The binder covers a helical patch on Cmr5, a type III-B CRISPR-associated protein from Acidithiobacillaceae. The patch mixes nonpolar side chains with serines, glutamines and a few positive charges. Against it, a 67-residue minibinder sets a pair of strands and a pair of helices.

Target sequence: MKLRQSDIAAQAIKCVERAQRDRQIFAEYGTRANSFPSMIVQVGIAQALGFLRAKSGHGNTLERAYDQYYHDLLELARIAIPEAPSNAEGFYNSVLQAELGEYRRLSQIILDASVWLKRICQGADHKGVEK

Starting binder sequence: MILEFYGRDGKEYDIDLDDFIDMIEYNIKAGMSEERLIDTVEHIAKDNPDNREVAEEIIEKIRKAFS

Predicted starting complex, target first:
């Protein structure tokens, strides 16, 4: 049992609860959370994060859901990497510039974070149906 | 529709078809090579025959984008 994992899980719950405050946002956020681990393993973390970054925005519901998922994912990853840049652009640039060993470590941390968000969203979606 | 496949790490994954297509379309615009894009989609079909028909449709889309 690792302290970092329980902290990451706790923060994932907070992130999902925050997303649930807007039903339309959460519908899109949950879909992103379900699909994103697969994107990482298929195209690699730099390309997967680039996709999130490009889709993020402040306009329509989908853009806002991508934006919220992207920032939440990086917030979780920063729990395991306290020295990482606090802003999303800086974090993304650090991934692009990472040497191979650090890149692989970042990939695993972000993949694990994405799996937490996926599982929490799936649990939240099931509860929502019951009510 | 959900696409189920094995990742290169040997673990099972799934992805919503519309999300997968969106990701492929993004990577075409972002400059991923035709060969790499087709390899990504072929990987999905190789490990799960149920994905073959959809994978061929996506590969055709990729080829048209580069023609």
């Amino acid at each position: 049992m690792k302290l970092r994992q329980s902290d990451i899980a706790a923060q994932a719950i907070k992130c999902v609860e925050r997303a649930q405050r807007d039903r339309q946002i959460f519908a899109e956020y949950g879909t992103r959370a379900n699909s994103f681990p697969s994107m990482i393993v298929q195209v690699g973390i730099a390309q997967a994060l680039g996709f999130l970054r490009a889709k993020s925005g402040h306009g329509n519901t989908l853009e806002r859901a991508y934006d919220q998922y992207y920032h939440d994912l990086l917030e979780l990853a920063r729990i395991a990497i306290p020295e990482a840049p606090s802003n999303a652009e800086g974090f993304y640039n650090s991934v692009l510039q990472a040497e191979l060993g650090e890149y692989r470590r970042l990939s695993q941390i972000i993949l694990d974070a994405s799996v937490w968000l996926k599982r929490i969203c799936q649990g939240a979606d099931h509860k929502g149906v019951e009510k | 529709m959900i696409l189920e496949f094995y990742g290169r790490d040997g673990k099972e994954y799934d992805i919503d078809l519309d999300d997968f297509i969106d990701m492929i379309e993004y990577n075409i615009k972002a400059g991923m090579s035709e060969e790499r894009l087709i390899d990504t989609v072929e990987h999905i079909a190789k490990d799960n025959p149920d994905n073959r028909e959809v994978a061929e449709e996506i590969i055709e889309k990729i080829r048209k984008a580069f023609s």

All structures and effects here come from computation, with no experimental measurement. Each round makes one substitution in the working design, the best binder so far, and is judged against it.

I'm worried D19K might wreck binding. Should I be? Yes, binding is predicted to worsen sharply. In the binder's first helix, D19 forms a salt bridge with target R32, hydrogen-bonds to S35 and rests against S35 and M39. With lysine, no reliable bound arrangement emerges. A positive charge beside R32 probably turns attraction into repulsion.

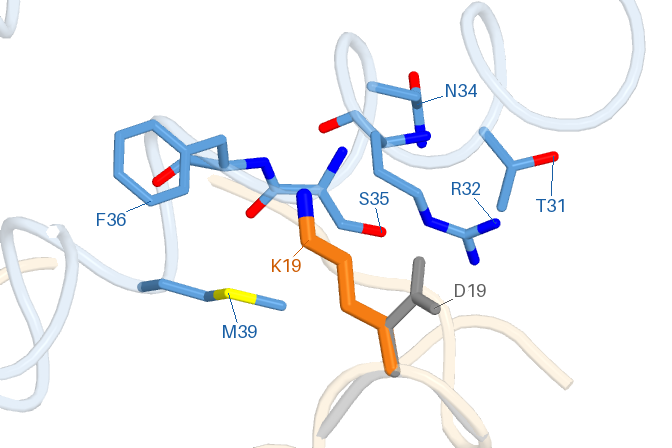
D19K overlaid on the earlier pose near target R32, S35 and M39, with the old side chain gray, the new one orange and target residues blue. Throughout, dashed lines are the polar contacts of just the one model drawn; only those that persist from model to model count as bonds in the text.

I'm tempted to drop D14R from the panel. Would that mean missing a better binder? No, drop it; predicted binding declines steeply. D14, on the binder's second strand, pairs with target K118 and hydrogen-bonds through its backbone to S38. The arginine variant cannot be placed with confidence, plausibly because it brings a bulky positive group up to that lysine.

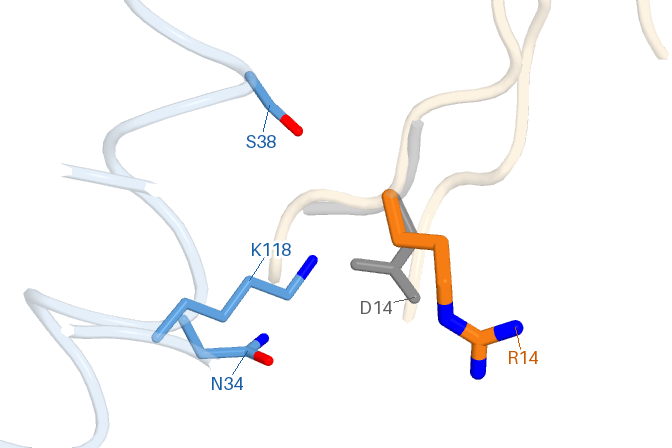
D14R superimposed on the earlier pose, beside target N34, S38 and K118.

Give me a call on I15R: keep, cut, or indifferent? Cut; modelled binding is far worse. Binder I15, on the same strand, nestles against target S35, S38 and M39. Arginine leaves the complex without a dependable pose. The likely trouble is a long, charged side chain in a space suited to a compact hydrocarbon.

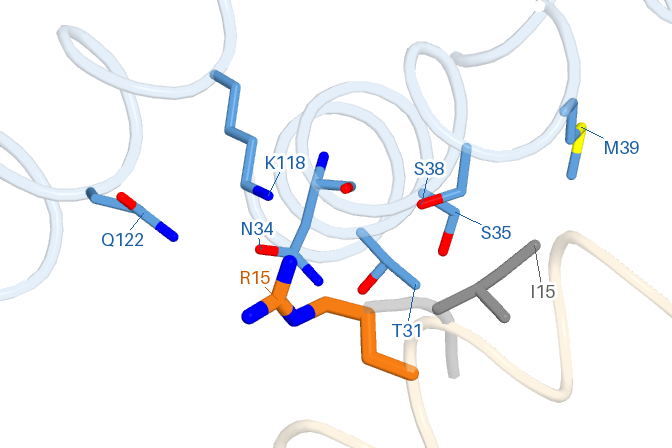
I15R overlaid on the earlier pose, among target S35, S38, M39 and K118.

Should I worry that Y13F might wreck binding? Yes, it is predicted to do serious harm. Y13, also on the binder's second strand, lies against target P37, S38 and V41. Phenylalanine removes only the hydroxyl, yet no convincing complex results. The contacts do not explain this, since the hydroxyl has no evident hydrogen bond to the target.

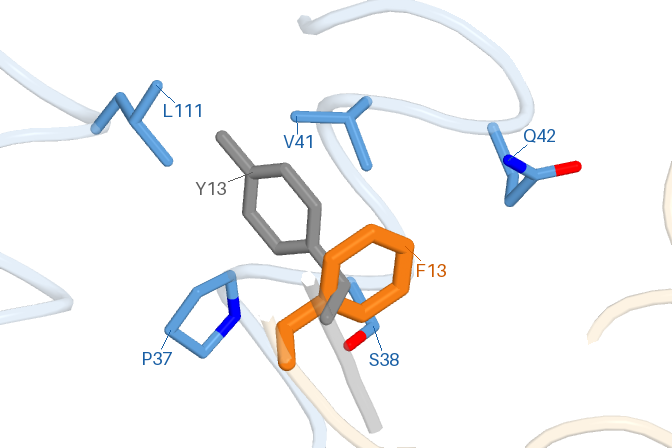
Y13F superimposed on the earlier pose, next to target P37, S38 and V41.

Would dropping D19V mean missing a better binder? Yes, keep it; it is predicted to bind better. Valine gives up the aspartate's salt bridge to target R32 and hydrogen bond to S35 but still touches S35 and M39, while binder I15 loses contact with M39. Valine may win because it is easier to bury than a charge, which must shed water. D19V joins the working design.

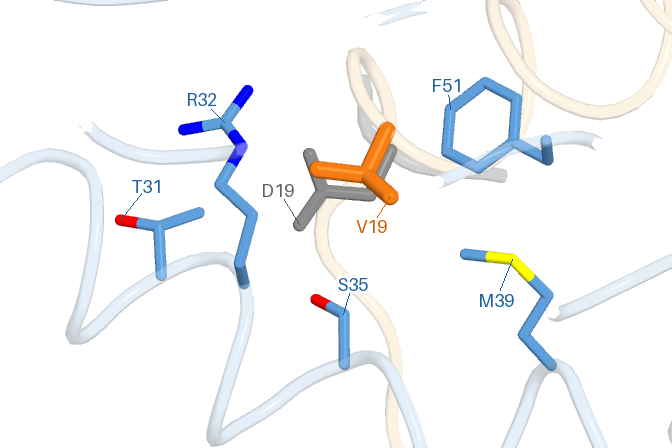
D19V with target R32, S35, M39 and F51.

What is the call on A30T: keep, cut, or indifferent? Indifferent; predicted binding is flat. At this position in the binder's first helix, neither alanine nor threonine touches the target consistently, which probably explains the result. Binder M23 slips off target F51, and binder I44 off Q42, at no apparent cost. Alanine stays.

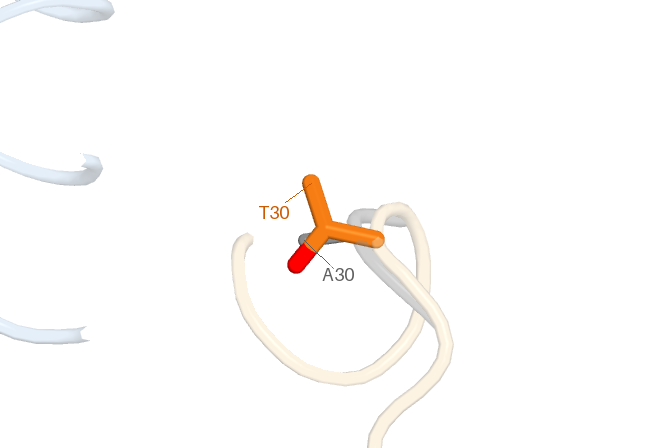
A30T, with no target residue near enough to be drawn.

I'm worried about D22E. Should I be? Yes, binding is predicted to worsen. In the working design, D22 of the binder's first helix rests on target F51 and forms a salt bridge with K55. The longer glutamate keeps both and adds a salt bridge to R32 and a hydrogen bond to Y66. The contacts alone do not account for the decline, though immobilizing a more flexible side chain may cost more than those bonds return.

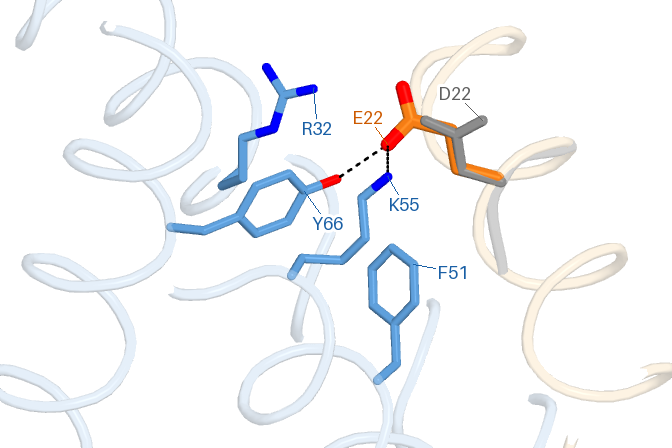
D22E among target R32, F51, K55 and Y66.

If I drop M23F, do I miss a better binder? Yes, keep it; predicted binding is far better. M23, in the binder's first helix, touches target M39, V43 and F51. Phenylalanine retains these and reaches A48, so its broad, rigid ring appears to fill the hydrophobic hollow more completely. Elsewhere, binder loop residue R8 gains packing and hydrogen bonds with target Q42, while binder D14 lets go of S38 and K118, and I15 of S38. The working design now carries D19V and M23F.

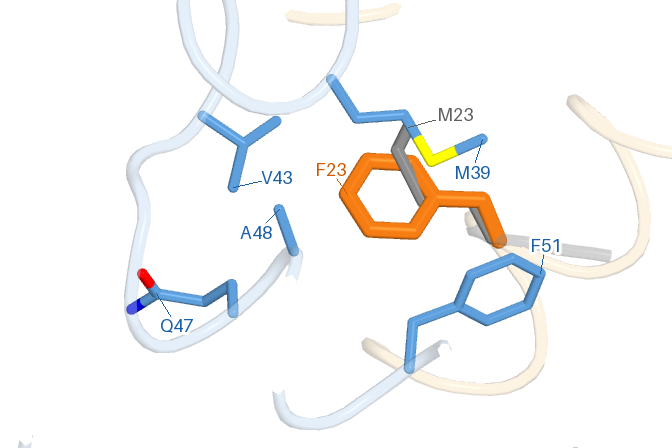
M23F surrounded by target M39, V43, Q47, A48 and F51.

Keep, cut, or indifferent on F23P? Cut; computed binding is much worse. The ring lying against target M39, V43, A48 and F51 is gone, and no trustworthy pose remains. Proline is probably too small for the hollow, and with no backbone NH it may also disrupt the binder's helix.

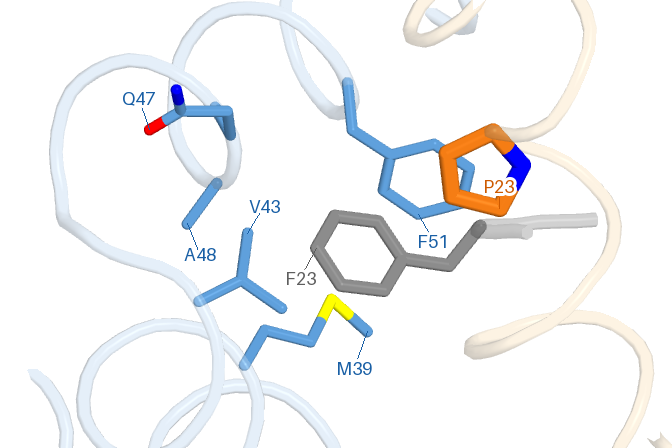
F23P overlaid on the earlier pose, facing target M39, V43, A48 and F51.

Could F23Y wreck binding? Yes, a large loss is predicted. Tyrosine still meets target M39, V43 and F51 and hydrogen-bonds to Q47, but loses A48. Binder R8 loses its hydrogen bonds to Q42 and binder F5 leaves S38, although binder D14 and V19 pick up contacts. The hollow seems unable to take the hydroxyl without shifting the interface.

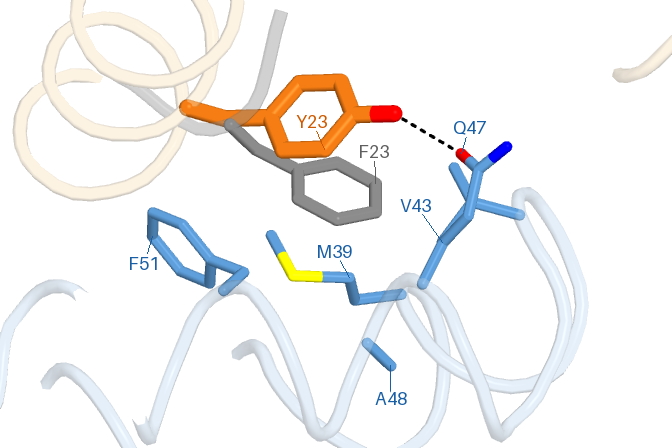
F23Y with target M39, V43, Q47, A48 and F51.

I'm tempted to drop Y26F. Would I miss a better binder? No, it is predicted to bind about the same. At this site in the binder's first helix, either ring lies across target G50, F51 and A54, suggesting that the hydroxyl adds little. Binder D14 gains bonds to target N34 and K118 without a net benefit. Tyrosine is retained.

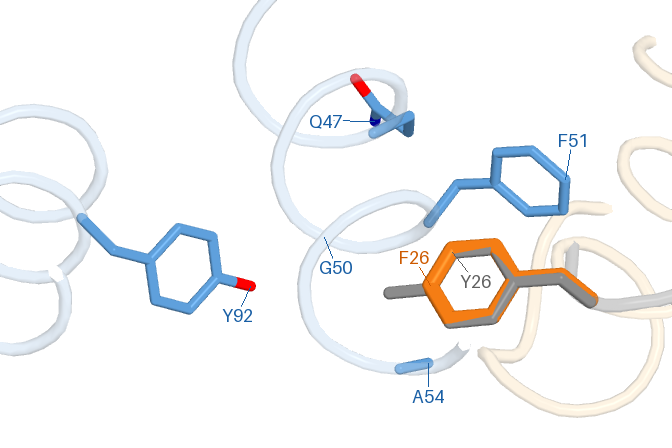
Y26F over target G50, F51 and A54.

Give me a call on D14P: keep, cut, or indifferent? Cut; predicted binding falls a long way. Binder D14 now only grazes target N34, S35, S38 and K118, and proline does likewise. The visible loss is elsewhere, as binder R8 releases Q42. Proline may distort the second strand and displace the loop leading into it.

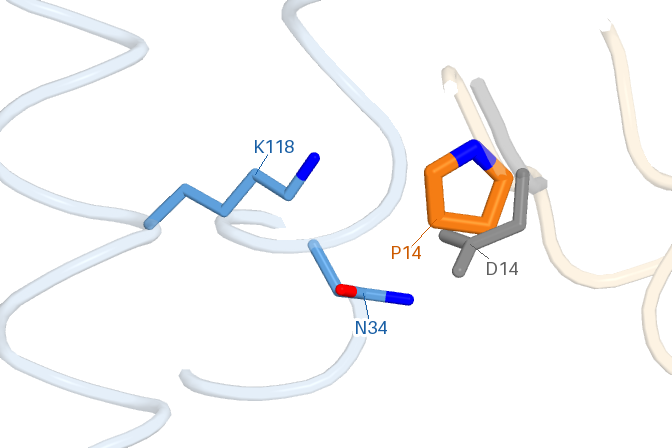
D14P near target N34 and K118.

I'm worried D16P might wreck binding. Should I be? No, the prediction leaves binding much as it was. D16, on the binder's second strand, touches target T31 and makes a backbone hydrogen bond to S35. Proline keeps only the T31 contact, and binder I15 and V19 lose some packing. Gains may compensate, with binder D14 reaching target N34, Y26 bonding to the G50 backbone and M32 meeting Q47. Aspartate stays.

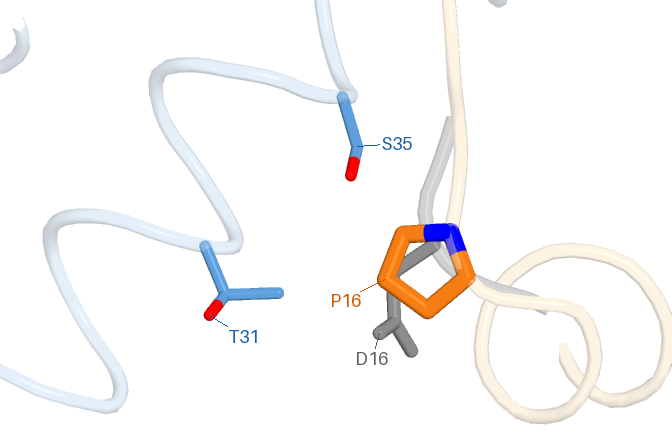
D16P beside target T31 and S35.

Would leaving out F5N mean missing a better binder? No, leave it out; modelled binding declines sharply. F5, on the binder's first strand, covers target S38 and Q42. Asparagine hydrogen-bonds to S38 but loses that packing, and binder R8 comes away from Q42. Even over polar residues, a broad ring seems to be worth more than a small polar group.

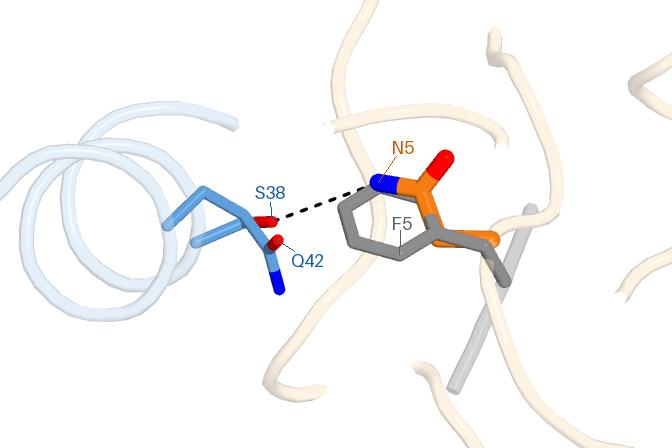
F5N next to target S38 and Q42.

And V19E: keep, cut, or indifferent? Indifferent; computed binding is essentially level. Binder V19 now sits against target S35 and F51. Glutamate restores the R32 salt bridge, hydrogen-bonds to S35 and Y66, and packs against M39 and F51. However, binder D16 loses T31 and S35, and I15 loses M39. These losses and the cost of burying a charge may cancel the gains, so valine remains.

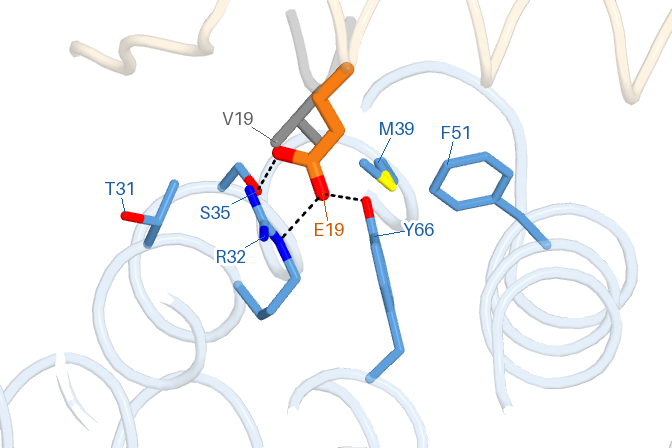
V19E among target R32, S35, M39, F51 and Y66.

Is there reason to worry about Y26S? Yes, binding is predicted to suffer badly. Of the tyrosine's partners on the target, serine keeps F51 but loses G50 and A54, and binder F23 loses A48. New bonds from binder D22 to target R32 and Y66 do not rescue it. Since phenylalanine is tolerated here, the ring is probably what matters.

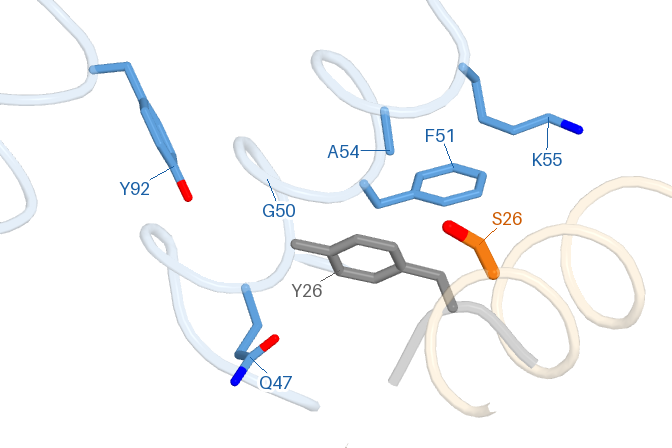
Y26S facing target G50, F51 and A54.

I'm tempted to drop F23L. Would that cost me a better binder? No, drop it; predicted binding declines. Leucine touches target M39, V43 and F51 but falls short of A48. Binder R8 parts from Q42, while binder D14 bonds to N34, S38 and K118. This resembles the methionine arrangement and suggests that the hollow rewards shape as well as hydrophobicity.

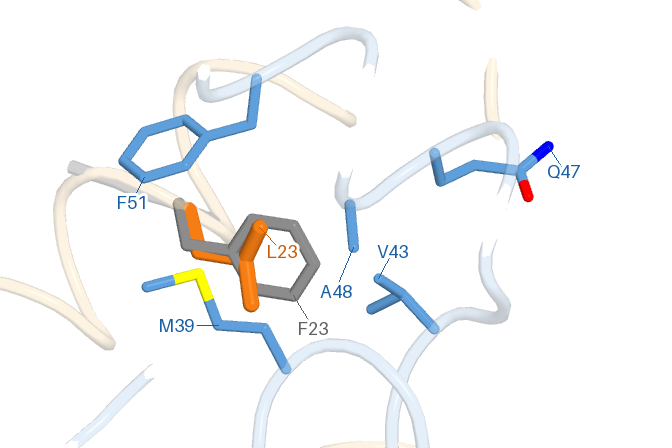
F23L with target M39, V43, A48 and F51.

What is your call on H43R: keep, cut, or indifferent? Cut; predicted binding is far worse. H43, in the binder's second helix, only brushes target Q42, and arginine finds no lasting target contact. Binder D14 regains K118, but binder R8 loses its hold on Q42. The arginine may unsettle that loop, though its own contacts do not explain so large a loss.

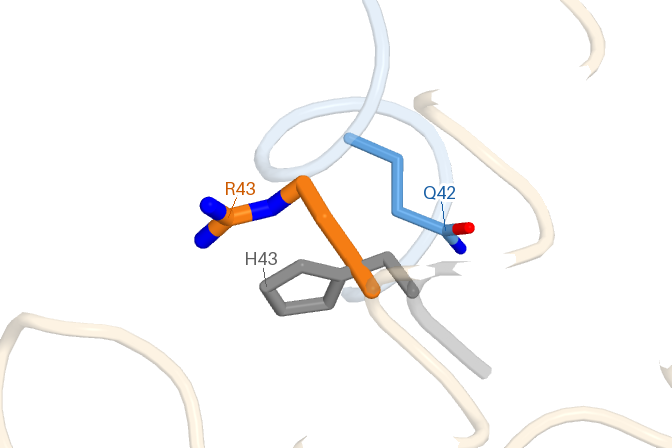
H43R near target Q42.

The best design overall carries D19V and M23F. It has a confidently modelled interface and is predicted to bind far better than the starting binder.

Final binder sequence: MILEFYGRDGKEYDIDLDVFIDFIEYNIKAGMSEERLIDTVEHIAKDNPDNREVAEEIIEKIRKAFS

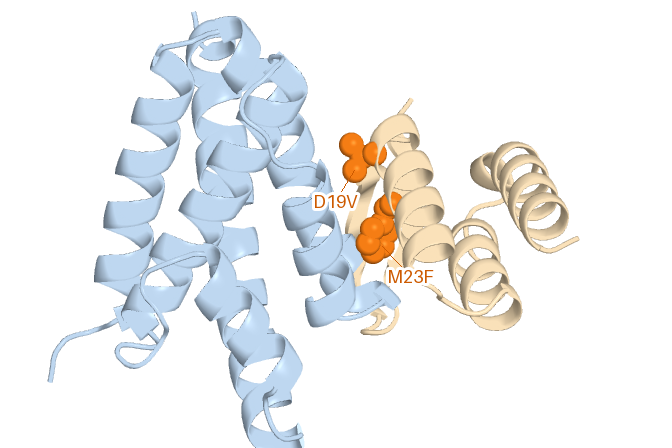
The final complex, with the target pale blue, the binder pale orange and the side chains that differ from the start as orange spheres.

For this target, the predictions favor well-fitted nonpolar packing. Phenylalanine at binder position 23 suits the hollow of target M39, V43, A48 and F51 better than methionine, leucine, tyrosine or proline. Position 26 wants an aromatic ring over target G50, F51 and A54, with or without a hydroxyl. On the strands, the predictions favor keeping binder F5 over target S38 and Q42, Y13 over P37, S38 and V41, and I15 against S35 and M39.

At the edges, binder position 19 does well with valine or glutamate, and position 22 prefers aspartate to glutamate beside target K55. The hold of binder R8 on target Q42 looks worth preserving, since every variant seen to loosen it fares worse, although no round tests R8 directly. The predictions argue against the positive charges tried at binder positions 14, 15, 19 and 43, and against proline at 14 and 23, though 16 tolerates it. Extra salt bridges and hydrogen bonds do not by themselves raise predicted affinity, particularly when they come at the expense of aromatic packing.